Our starting design is an antibody Fv modelled against the small ribosomal subunit protein bS6 from Katanobacteria. It sits mainly across the target's strands and nearby loops.

Here is the target: MCYNHSDMTKQYELLVIGDQEVEESQFIDDVSAVLLDHAAEINKKSVWGLRTLAYPIKKKNQGRYILFEFESKSPKQIEEIVKGLRIIEAILRFSVVSVKSK

And here is the starting design: VH: QVQLVQSGAEVKKPGASVKVSCKASGYILTDPADSWVRQAPGQGLEWMGWIDFLEGPTSYNQKLQGRVTMTTDTSTSTAYMELRSLRSDDTAVYYCARSLDPDFIRFEYWGQGTLVTVSS VL: DIVMTQSPDSLAVSLGERATINCKSSQSLYDSQFQINLLTWYQQKPGQPPKLLIYWASRQASGVPDRFSGSGSGTDFTLTISSLQAEDVAVYYCQSYQDLPVTFGQGTKLEIK

This is the structural model for those sequences.
């Protein structure tokens, strides 16, 4: 008998690089809303500010770096989160990485 | 789950070129950056360079500049590394390695490696 | 280029005992804007590609056993295996990324005593 561990809560990091021209607190709220709409629990937000990119992204030379540490109960929720983030035009790039729990 | 599959081993003579491919499957929906890392027999790891799949910028290890070209084909999720003017000390296992976060290079995924042997 | 120096070059540790591998960089890897250290650890078993263990000096990658931990800041970093298992026999590499090029330590070979 196998217990399905893929249904356990898992820890993730979402790195979001936003357009320098958007208002920072509204951008954070917009990204947070996507996470919360898909039942993620946000544990920490690290607001790193503007940083010159190593190379241009969508013709922008700077980006707003924010790290979200969050929990999610299933890979399906992660797929829905990614779809939601792709709709946000202010995002230049993002990445979602699973990390060690606890 | 991401899987990187590289082209097969090659035997080359000095002065020739080699082109190694790295095909990805099962990707997370992010725009990765690929690096190529080589390892001579019994030696450590040497970063050769990287390329961003989306934007296409490259940066090559200065020790290899002029001899290496990296390209991508986004329609097939394949990266390529070509090393020209081969020398015997280019004998190594060549790995593709992908970082899901191009601004913090940490290689979450590695190909199985491709042995390139350069001998006269 | 950032030079990464590991110590020791090799070590032998008894099963169940602590193994400690050190990595020193020629310049600080601390990024003050991100408040993280840009130091990564890999495990490479014979005939296999490297496997990501630790990133940002101390964060465990997914699927990495709890016995692996990273610590340190600035120029001095440590990989610790709290209770060595037989499957931990490998070569361990630290890696820097603060500026290009990406550089690796020379490797530390870990064996069972």
């Amino acid at each position: 008998m196998c217990y399905n561990h893929s249904d356990m809560t898992k820890q993730y990091e979402l790195l979001v690089i936003g357009d320098q021209e958007v208002e920072e607190s509204q951008f954070i709220d917009d990204v947070s809303a996507v996470l919360l709409d898909h039942a993620a629990e946000i544990n920490k937000k690290s607001v790193w500010g503007l940083r010159t990119l190593a190379y241009p992204i969508k013709k922008k030379n700077q980006g707003r770096y924010i790290l979200f540490e969050f929990e999610s109960k299933s890979p399906k929720q992660i797929e829905e989160i990614v779809k939601g983030l792709r709709i946000i035009e202010a995002i230049l790039r993002f990445s979602v990485v699973s990390v060690k729990s606890k | 789950q991401v899987q990187l599959v590289q082209s097969g081993a090659e035997v080359k003579k000095p002065g020739a070129s080699v082109k190694v491919s790295c095909k990805a499957s099962g990707y997370i929906l992010t725009d990765p950056a690929d690096s190529w890392v080589r390892q001579a027999p019994g030696q450590g790891l040497e970063w050769m360079g990287w390329i961003d799949f989306l934007e296409g910028p490259t940066s090559y290890n200065q020790k290899l500049q002029g001899r290496v070209t990296m390209t991508t084909d986004t329609s097939t999720s394949t990266a390529y590394m070509e090393l020209r003017s081969l020398r015997s000390d280019d004998t190594a296992v060549y790995y593709c390695a992908r970082s899901l976060d191009p601004d913090f290079i940490r290689f979450e995924y590695w190909g199985q490696g491709t042995l390139v042997t350069v001998s006269s | 280029d950032i030079v990464m120096t590991q110590s020791p070059d090799s070590l032998a540790v008894s099963l169940g005992e602590r193994a400690t591998i050190n990595c020193k960089s020629s310049q600080s890897l601390y990024d003050s804007q991100f408040q993280i250290n840009l130091l990564t650890w890999y495990q490479q078993k014979p005939g296999q590609p490297p496997k990501l263990l630790i990133y940002w000096a101390s964060r465990q990658a997914s699927g990495v056993p709890d016995r692996f931990s990273g610590s340190g800041s600035g120029t001095d970093f440590t990989l610790t295996i709290s209770s060595l298992q037989a499957e931990d026999v490998a070569v361990y590499y630290c890696q820097s990324y603060q500026d290009l090029p990406v550089t690796f330590g020379q490797g530390t070979k870990l064996e069972i005593k």

Numbering is sequential along each chain. H: and L: mark the antibody's heavy and light chains, and unprefixed residues belong to the target. All structures and effects on binding come from computer predictions, not measurements.

The heavy chain's CDR-H2 gathers around Tyr55, while CDR-H3 lies against Leu15, Trp48, Tyr65 and Val97. The light chain meets Trp48 and forms salt bridges with Arg51, Glu13, Glu69 and Lys100. This design is our first running best.

We begin with H:T30S/H:D52N, and the short version is likely worse binding. H:Thr30 packs against Phe94 and Ser95, whereas serine, a methyl group smaller, touches only Ser95. H:Asn52 keeps the aspartate's hydrogen bond to Tyr55 but, being neutral, loses its salt bridge to Arg93. H:Asp103 picks up that arginine, apparently without making up the difference.

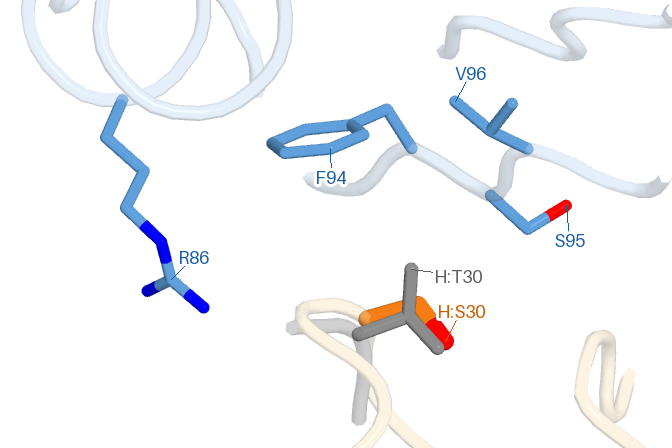
H:T30S is shown near Arg86, Phe94, Ser95 and Val96, with the old side chain gray, the new one orange and target residues blue. Dashes in these pictures mark polar contacts in a single prediction; the description keeps to bonds found in a majority of the models.

With H:D101E/H:E108D, predicted binding improves. H:Asp101 only grazes Leu15 and Ser95, while the longer glutamate packs on Val97, although it comes near the like-charged Glu13. H:108 just brushes Val97 either way, and L:Trp56 gains contact with Trp48. The added packing may outweigh the repulsion, and we carry both substitutions forward.

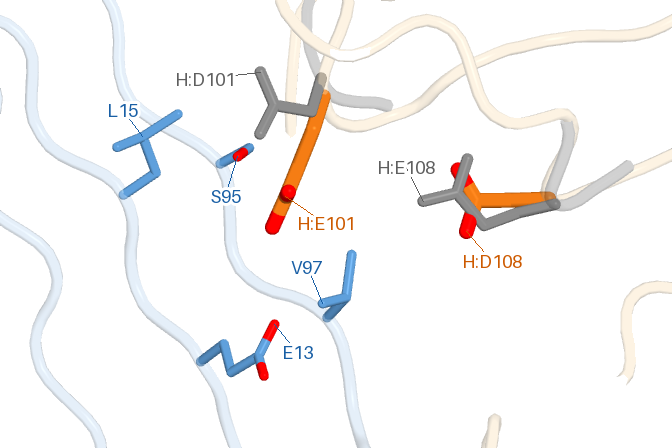
H:D101E/H:E108D is shown with Glu13, Leu15, Ser95 and Val97.

Upon L:W56V/L:R59Y, the modelled complex forms far less readily. In the running best, L:Trp56 covers Trp48 and Leu67, and L:Arg59 pairs with Glu13 and Glu69. This candidate has no reliable placement, so we cannot read its contacts. Giving up a broad ring and a positive charge together plausibly undermines this part of CDR-L2.

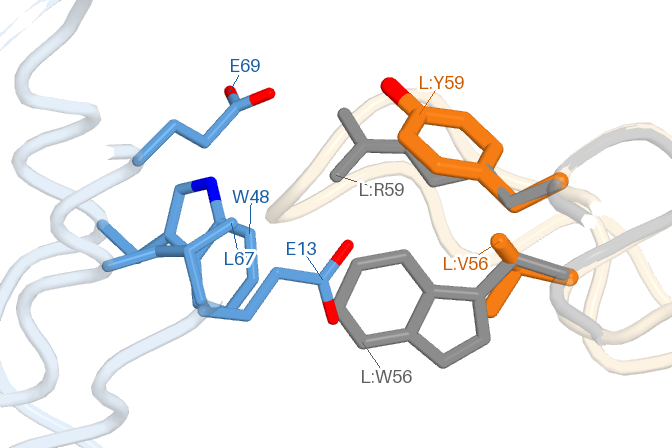
L:W56V/L:R59Y is laid onto the earlier pose beside Glu13, Trp48, Leu67 and Glu69.

Next, H:F104W/L:S62L is expected to weaken the complex. Tryptophan at H:104 packs on Leu15 and Trp48 as phenylalanine does, so its extra bulk finds no new partner. Leucine at L:62 retains the serine's contact with Ser98 but loses Val99, and L:Gln33 drops its hydrogen bond to Arg51. Either larger side chain could be disturbing the fit.

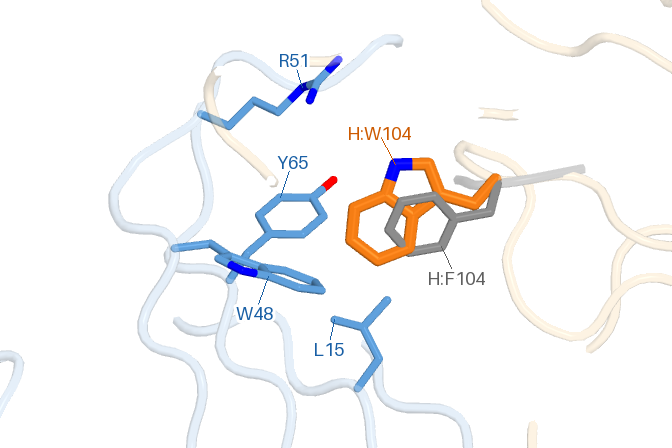
H:F104W is shown with Leu15, Trp48, Arg51 and Tyr65.

For the H:L29I/L:S62I candidate, computed binding is weaker than that of the running best. Isoleucine at H:29 keeps the backbone hydrogen bond to Arg86 but loses the leucine's packing on Val82, perhaps because it branches closer to the backbone. L:Ile62 merely skims Ser98 and Val99, where serine fits snugly. L:Trp56 also lets go of Trp48.

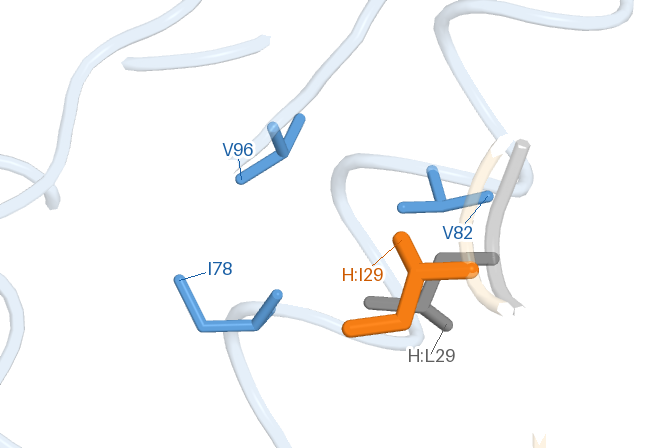
H:L29I is shown beside Ile78, Val82 and Val96.

The short version for H:P57V is likely better binding. Proline and valine both pack on Tyr55, so the contacts do not explain the gain. Valine may meet the ring more comfortably or free the backbone of CDR-H2. This substitution earns the credit alone and joins the running best.

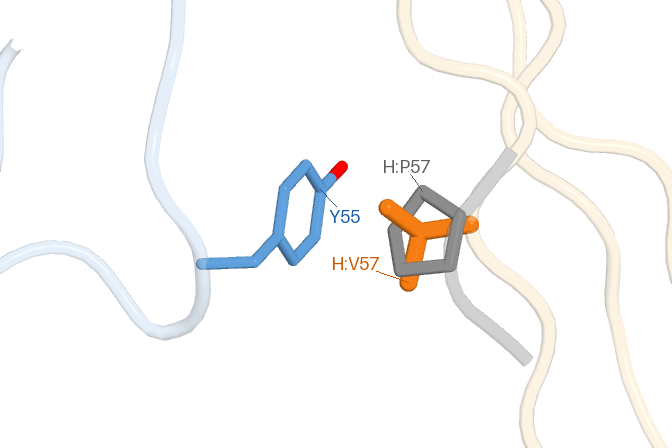
H:P57V is shown against Tyr55.

With H:T30D/H:L54F, predicted binding weakens. H:Asp30 gains a salt bridge to Arg86 and keeps Phe94, but it loses Ser95, and H:Leu29 gives up its backbone hydrogen bond to that same arginine. Meanwhile, H:Leu54 packs on Arg93, and phenylalanine there finds no lasting contact. A new salt bridge, then, need not improve a design overall.

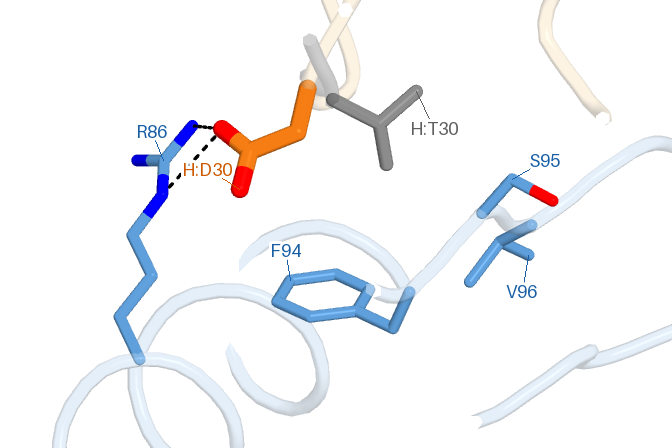
H:T30D is shown with Arg86, Phe94, Ser95 and Val96.

Upon H:T30V/H:W50V, the complex is predicted to form far less readily. Valine resembles threonine in shape and preserves the packing of H:30 on Phe94 and Ser95. At H:50, it is apparently too short to reach Tyr55 as tryptophan does, and H:Glu55 loses its hydrogen bond to the Lys58 backbone. The missing ring is the likelier cause, though it is not tested alone.

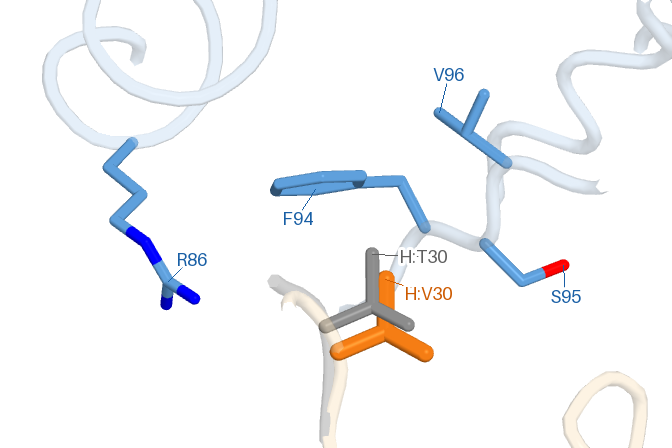
H:T30V is shown with Arg86, Phe94, Ser95 and Val96.

Now take L:D31N, which is expected to weaken the complex greatly. Asparagine is about the size of aspartate but uncharged, and the salt bridge to Arg51 disappears. L:Gln33 also loses hydrogen bonds to Arg51 and the Leu50 backbone, and H:Arg106 parts from Glu13. Since only one residue changes, we can infer that this charge supports a wider polar network.

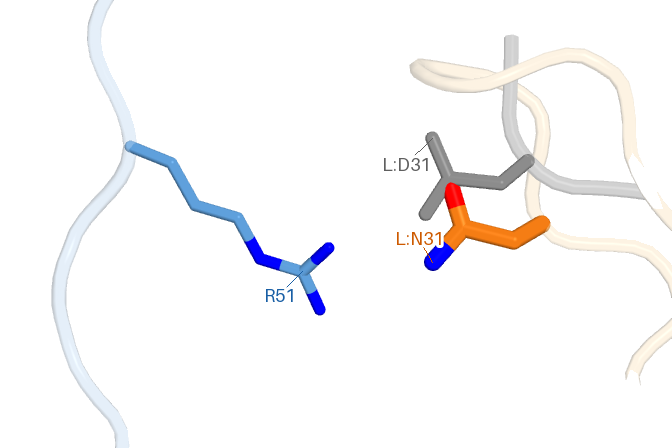
L:D31N is shown beside Arg51.

For the H:L54F/L:R59Y candidate, modelled binding is far weaker than that of the running best. H:Phe54 again lacks the leucine's contact with Arg93, and H:Glu55 loses Ile57 and Lys58. Tyrosine at L:59 only brushes Glu13 and Lys102, in place of the arginine's salt bridges to Glu13 and Glu69. Both candidates carrying L:R59Y fare very poorly, which suggests that this acidic patch wants a positive partner.

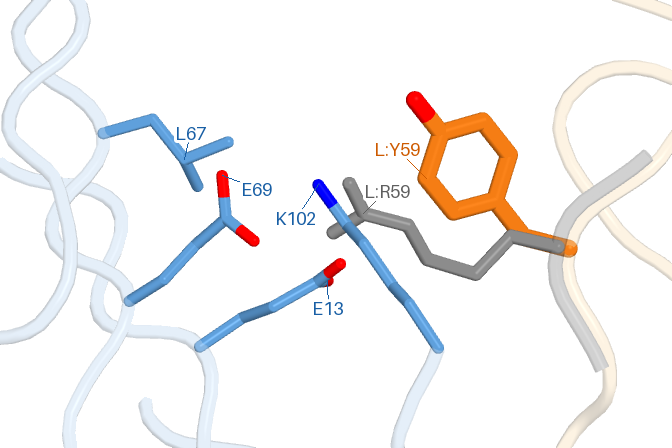
L:R59Y is shown with Glu13, Leu67, Glu69 and Lys102.

The short version for H:F104M/L:F34V is likely worse binding. Methionine at H:104 holds Trp48 but loses Leu15, while valine at L:34 holds Trp48 and Arg51 but loses Tyr65. L:Ile36 gains contact with Trp48, yet the two phenylalanine rings seem to cover this surface better.

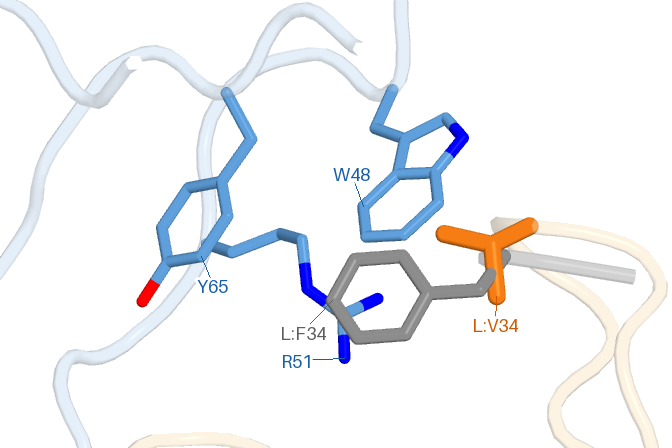
L:F34V is shown with Trp48, Arg51 and Tyr65.

With H:T30Y/H:L100N, predicted binding weakens sharply. The bulky H:Tyr30 only grazes Arg86 and Phe94, where threonine packs on Phe94 and Ser95, and neighbouring H:Leu29 loses Val82 and Arg86. At H:100, leucine's hydrophobic contact with Val97 gives way to a polar asparagine against Ser95. Both changes could loosen the heavy chain's hold.

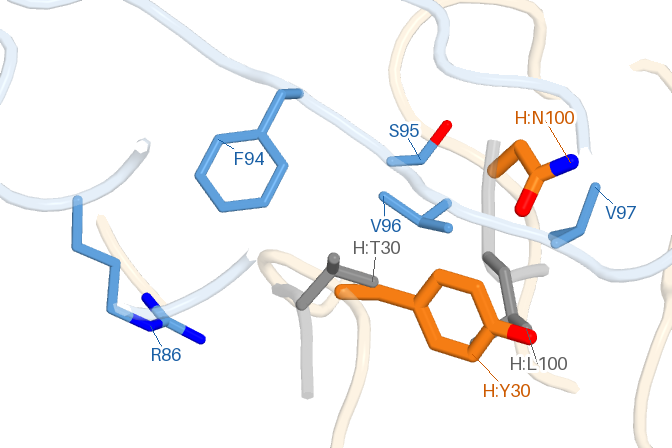
H:T30Y/H:L100N is shown with Arg86, Phe94, Ser95, Val96 and Val97.

Upon H:V57Q/H:L100G, the modelled complex forms less readily. Glutamine still packs on Tyr55, as valine does. Glycine has no side chain to offer Val97 and scarcely meets Ser95. H:Glu101 also leaves Val97, and H:Leu29 again loses Val82 and Arg86, so removing the leucine may have effects beyond its own contact.

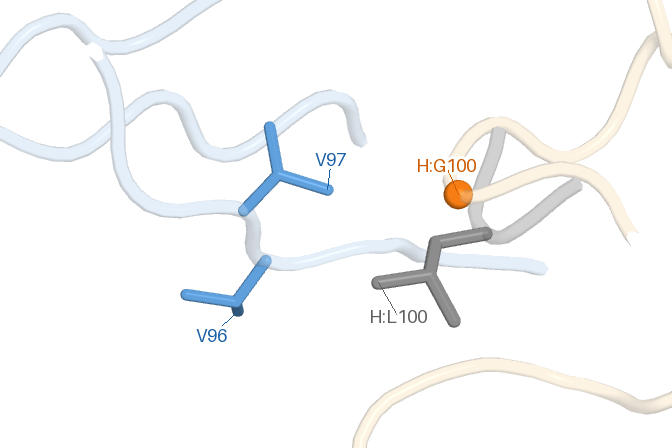
H:L100G is shown near Val96 and Val97.

Then comes H:L100R/H:D108P, which is expected to weaken the complex substantially. The charged H:Arg100 rests on Ser95 instead of Val97, and proline at H:108 loses the aspartate's faint touch there. H:Glu101 leaves Val97 too, and H:Thr30 loses Ser95, despite new contacts elsewhere with Ile17, Tyr65 and Arg93. Every replacement of H:Leu100 abandons Val97, though each comes with a second substitution.

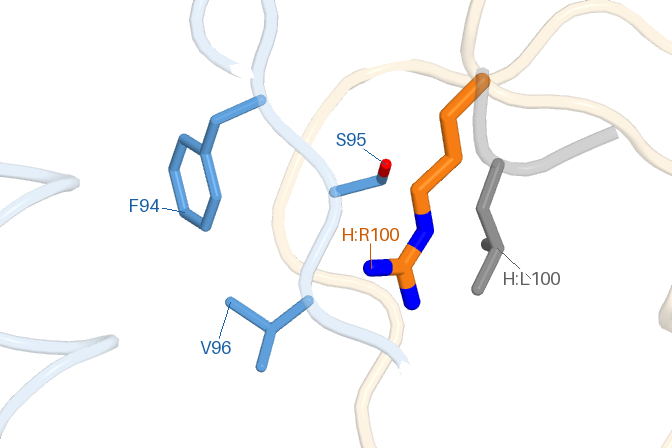
H:L100R is shown with Phe94, Ser95 and Val96, with the old binder laid onto the new pose.

For the H:A33V/L:P101I candidate, computed binding is stronger than that of the running best. Neither position makes steady contact with the target before or after, so the effect is presumably indirect, perhaps through how the loops are supported. H:Asp31 gains a backbone hydrogen bond to Arg93, and H:Glu101 trades Val97 for Leu15 while escaping the like charge of Glu13. We keep both substitutions.

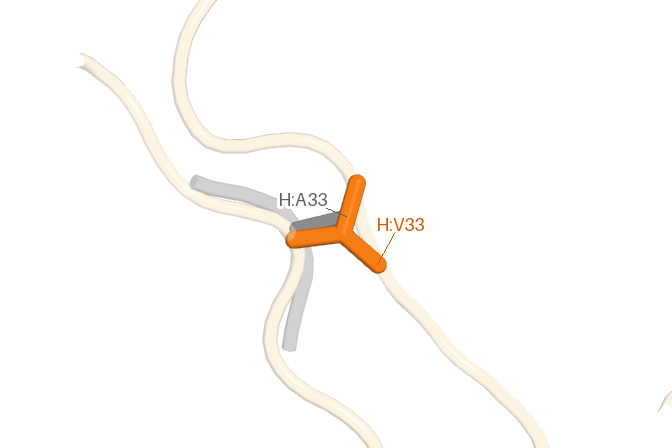
H:A33V is shown with no target residue close enough to be drawn.

That gives us the overall best, carrying H:A33V/H:P57V/H:D101E/H:E108D/L:P101I. Its interface is modelled with confidence, and its predicted binding is far better than at the start.

Here is the final design: VH: QVQLVQSGAEVKKPGASVKVSCKASGYILTDPVDSWVRQAPGQGLEWMGWIDFLEGVTSYNQKLQGRVTMTTDTSTSTAYMELRSLRSDDTAVYYCARSLEPDFIRFDYWGQGTLVTVSS VL: DIVMTQSPDSLAVSLGERATINCKSSQSLYDSQFQINLLTWYQQKPGQPPKLLIYWASRQASGVPDRFSGSGSGTDFTLTISSLQAEDVAVYYCQSYQDLIVTFGQGTKLEIK

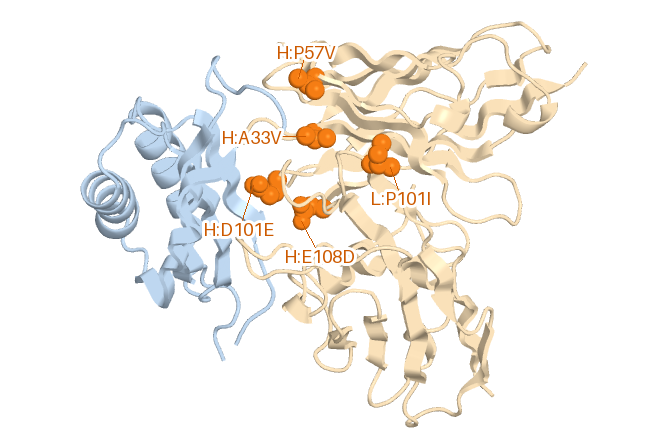
The whole final complex is shown with the target pale blue, the binder pale orange and the side chains that differ from the start as orange spheres.

So what does this target want? The predictions favor complementary charges, most clearly L:Asp31 facing Arg51, and probably also L:Arg59 facing Glu13 and Glu69, and H:Asp52 facing Arg93. They favor aromatic cover, with H:Trp50 on Tyr55, H:Phe104 and L:Phe34 around Trp48, and L:Trp56 on Leu67. Leucines suit H:29, H:54 and H:100, against Val82, Arg93 and Val97 respectively, while compact threonine suits H:30 and small serine suits L:62.

The predicted gains come from modest adjustments around those anchors: valine at H:57, the exchange of acids at H:101 and H:108, and branched hydrophobic residues at H:33 and L:101. The predictions argue against neutralizing the salt bridges, removing the aromatic rings, or adding bulk at H:30, H:54, H:104 and L:62. Because most substitutions come in pairs, the evidence for individual positions is firmest at L:31 and H:57.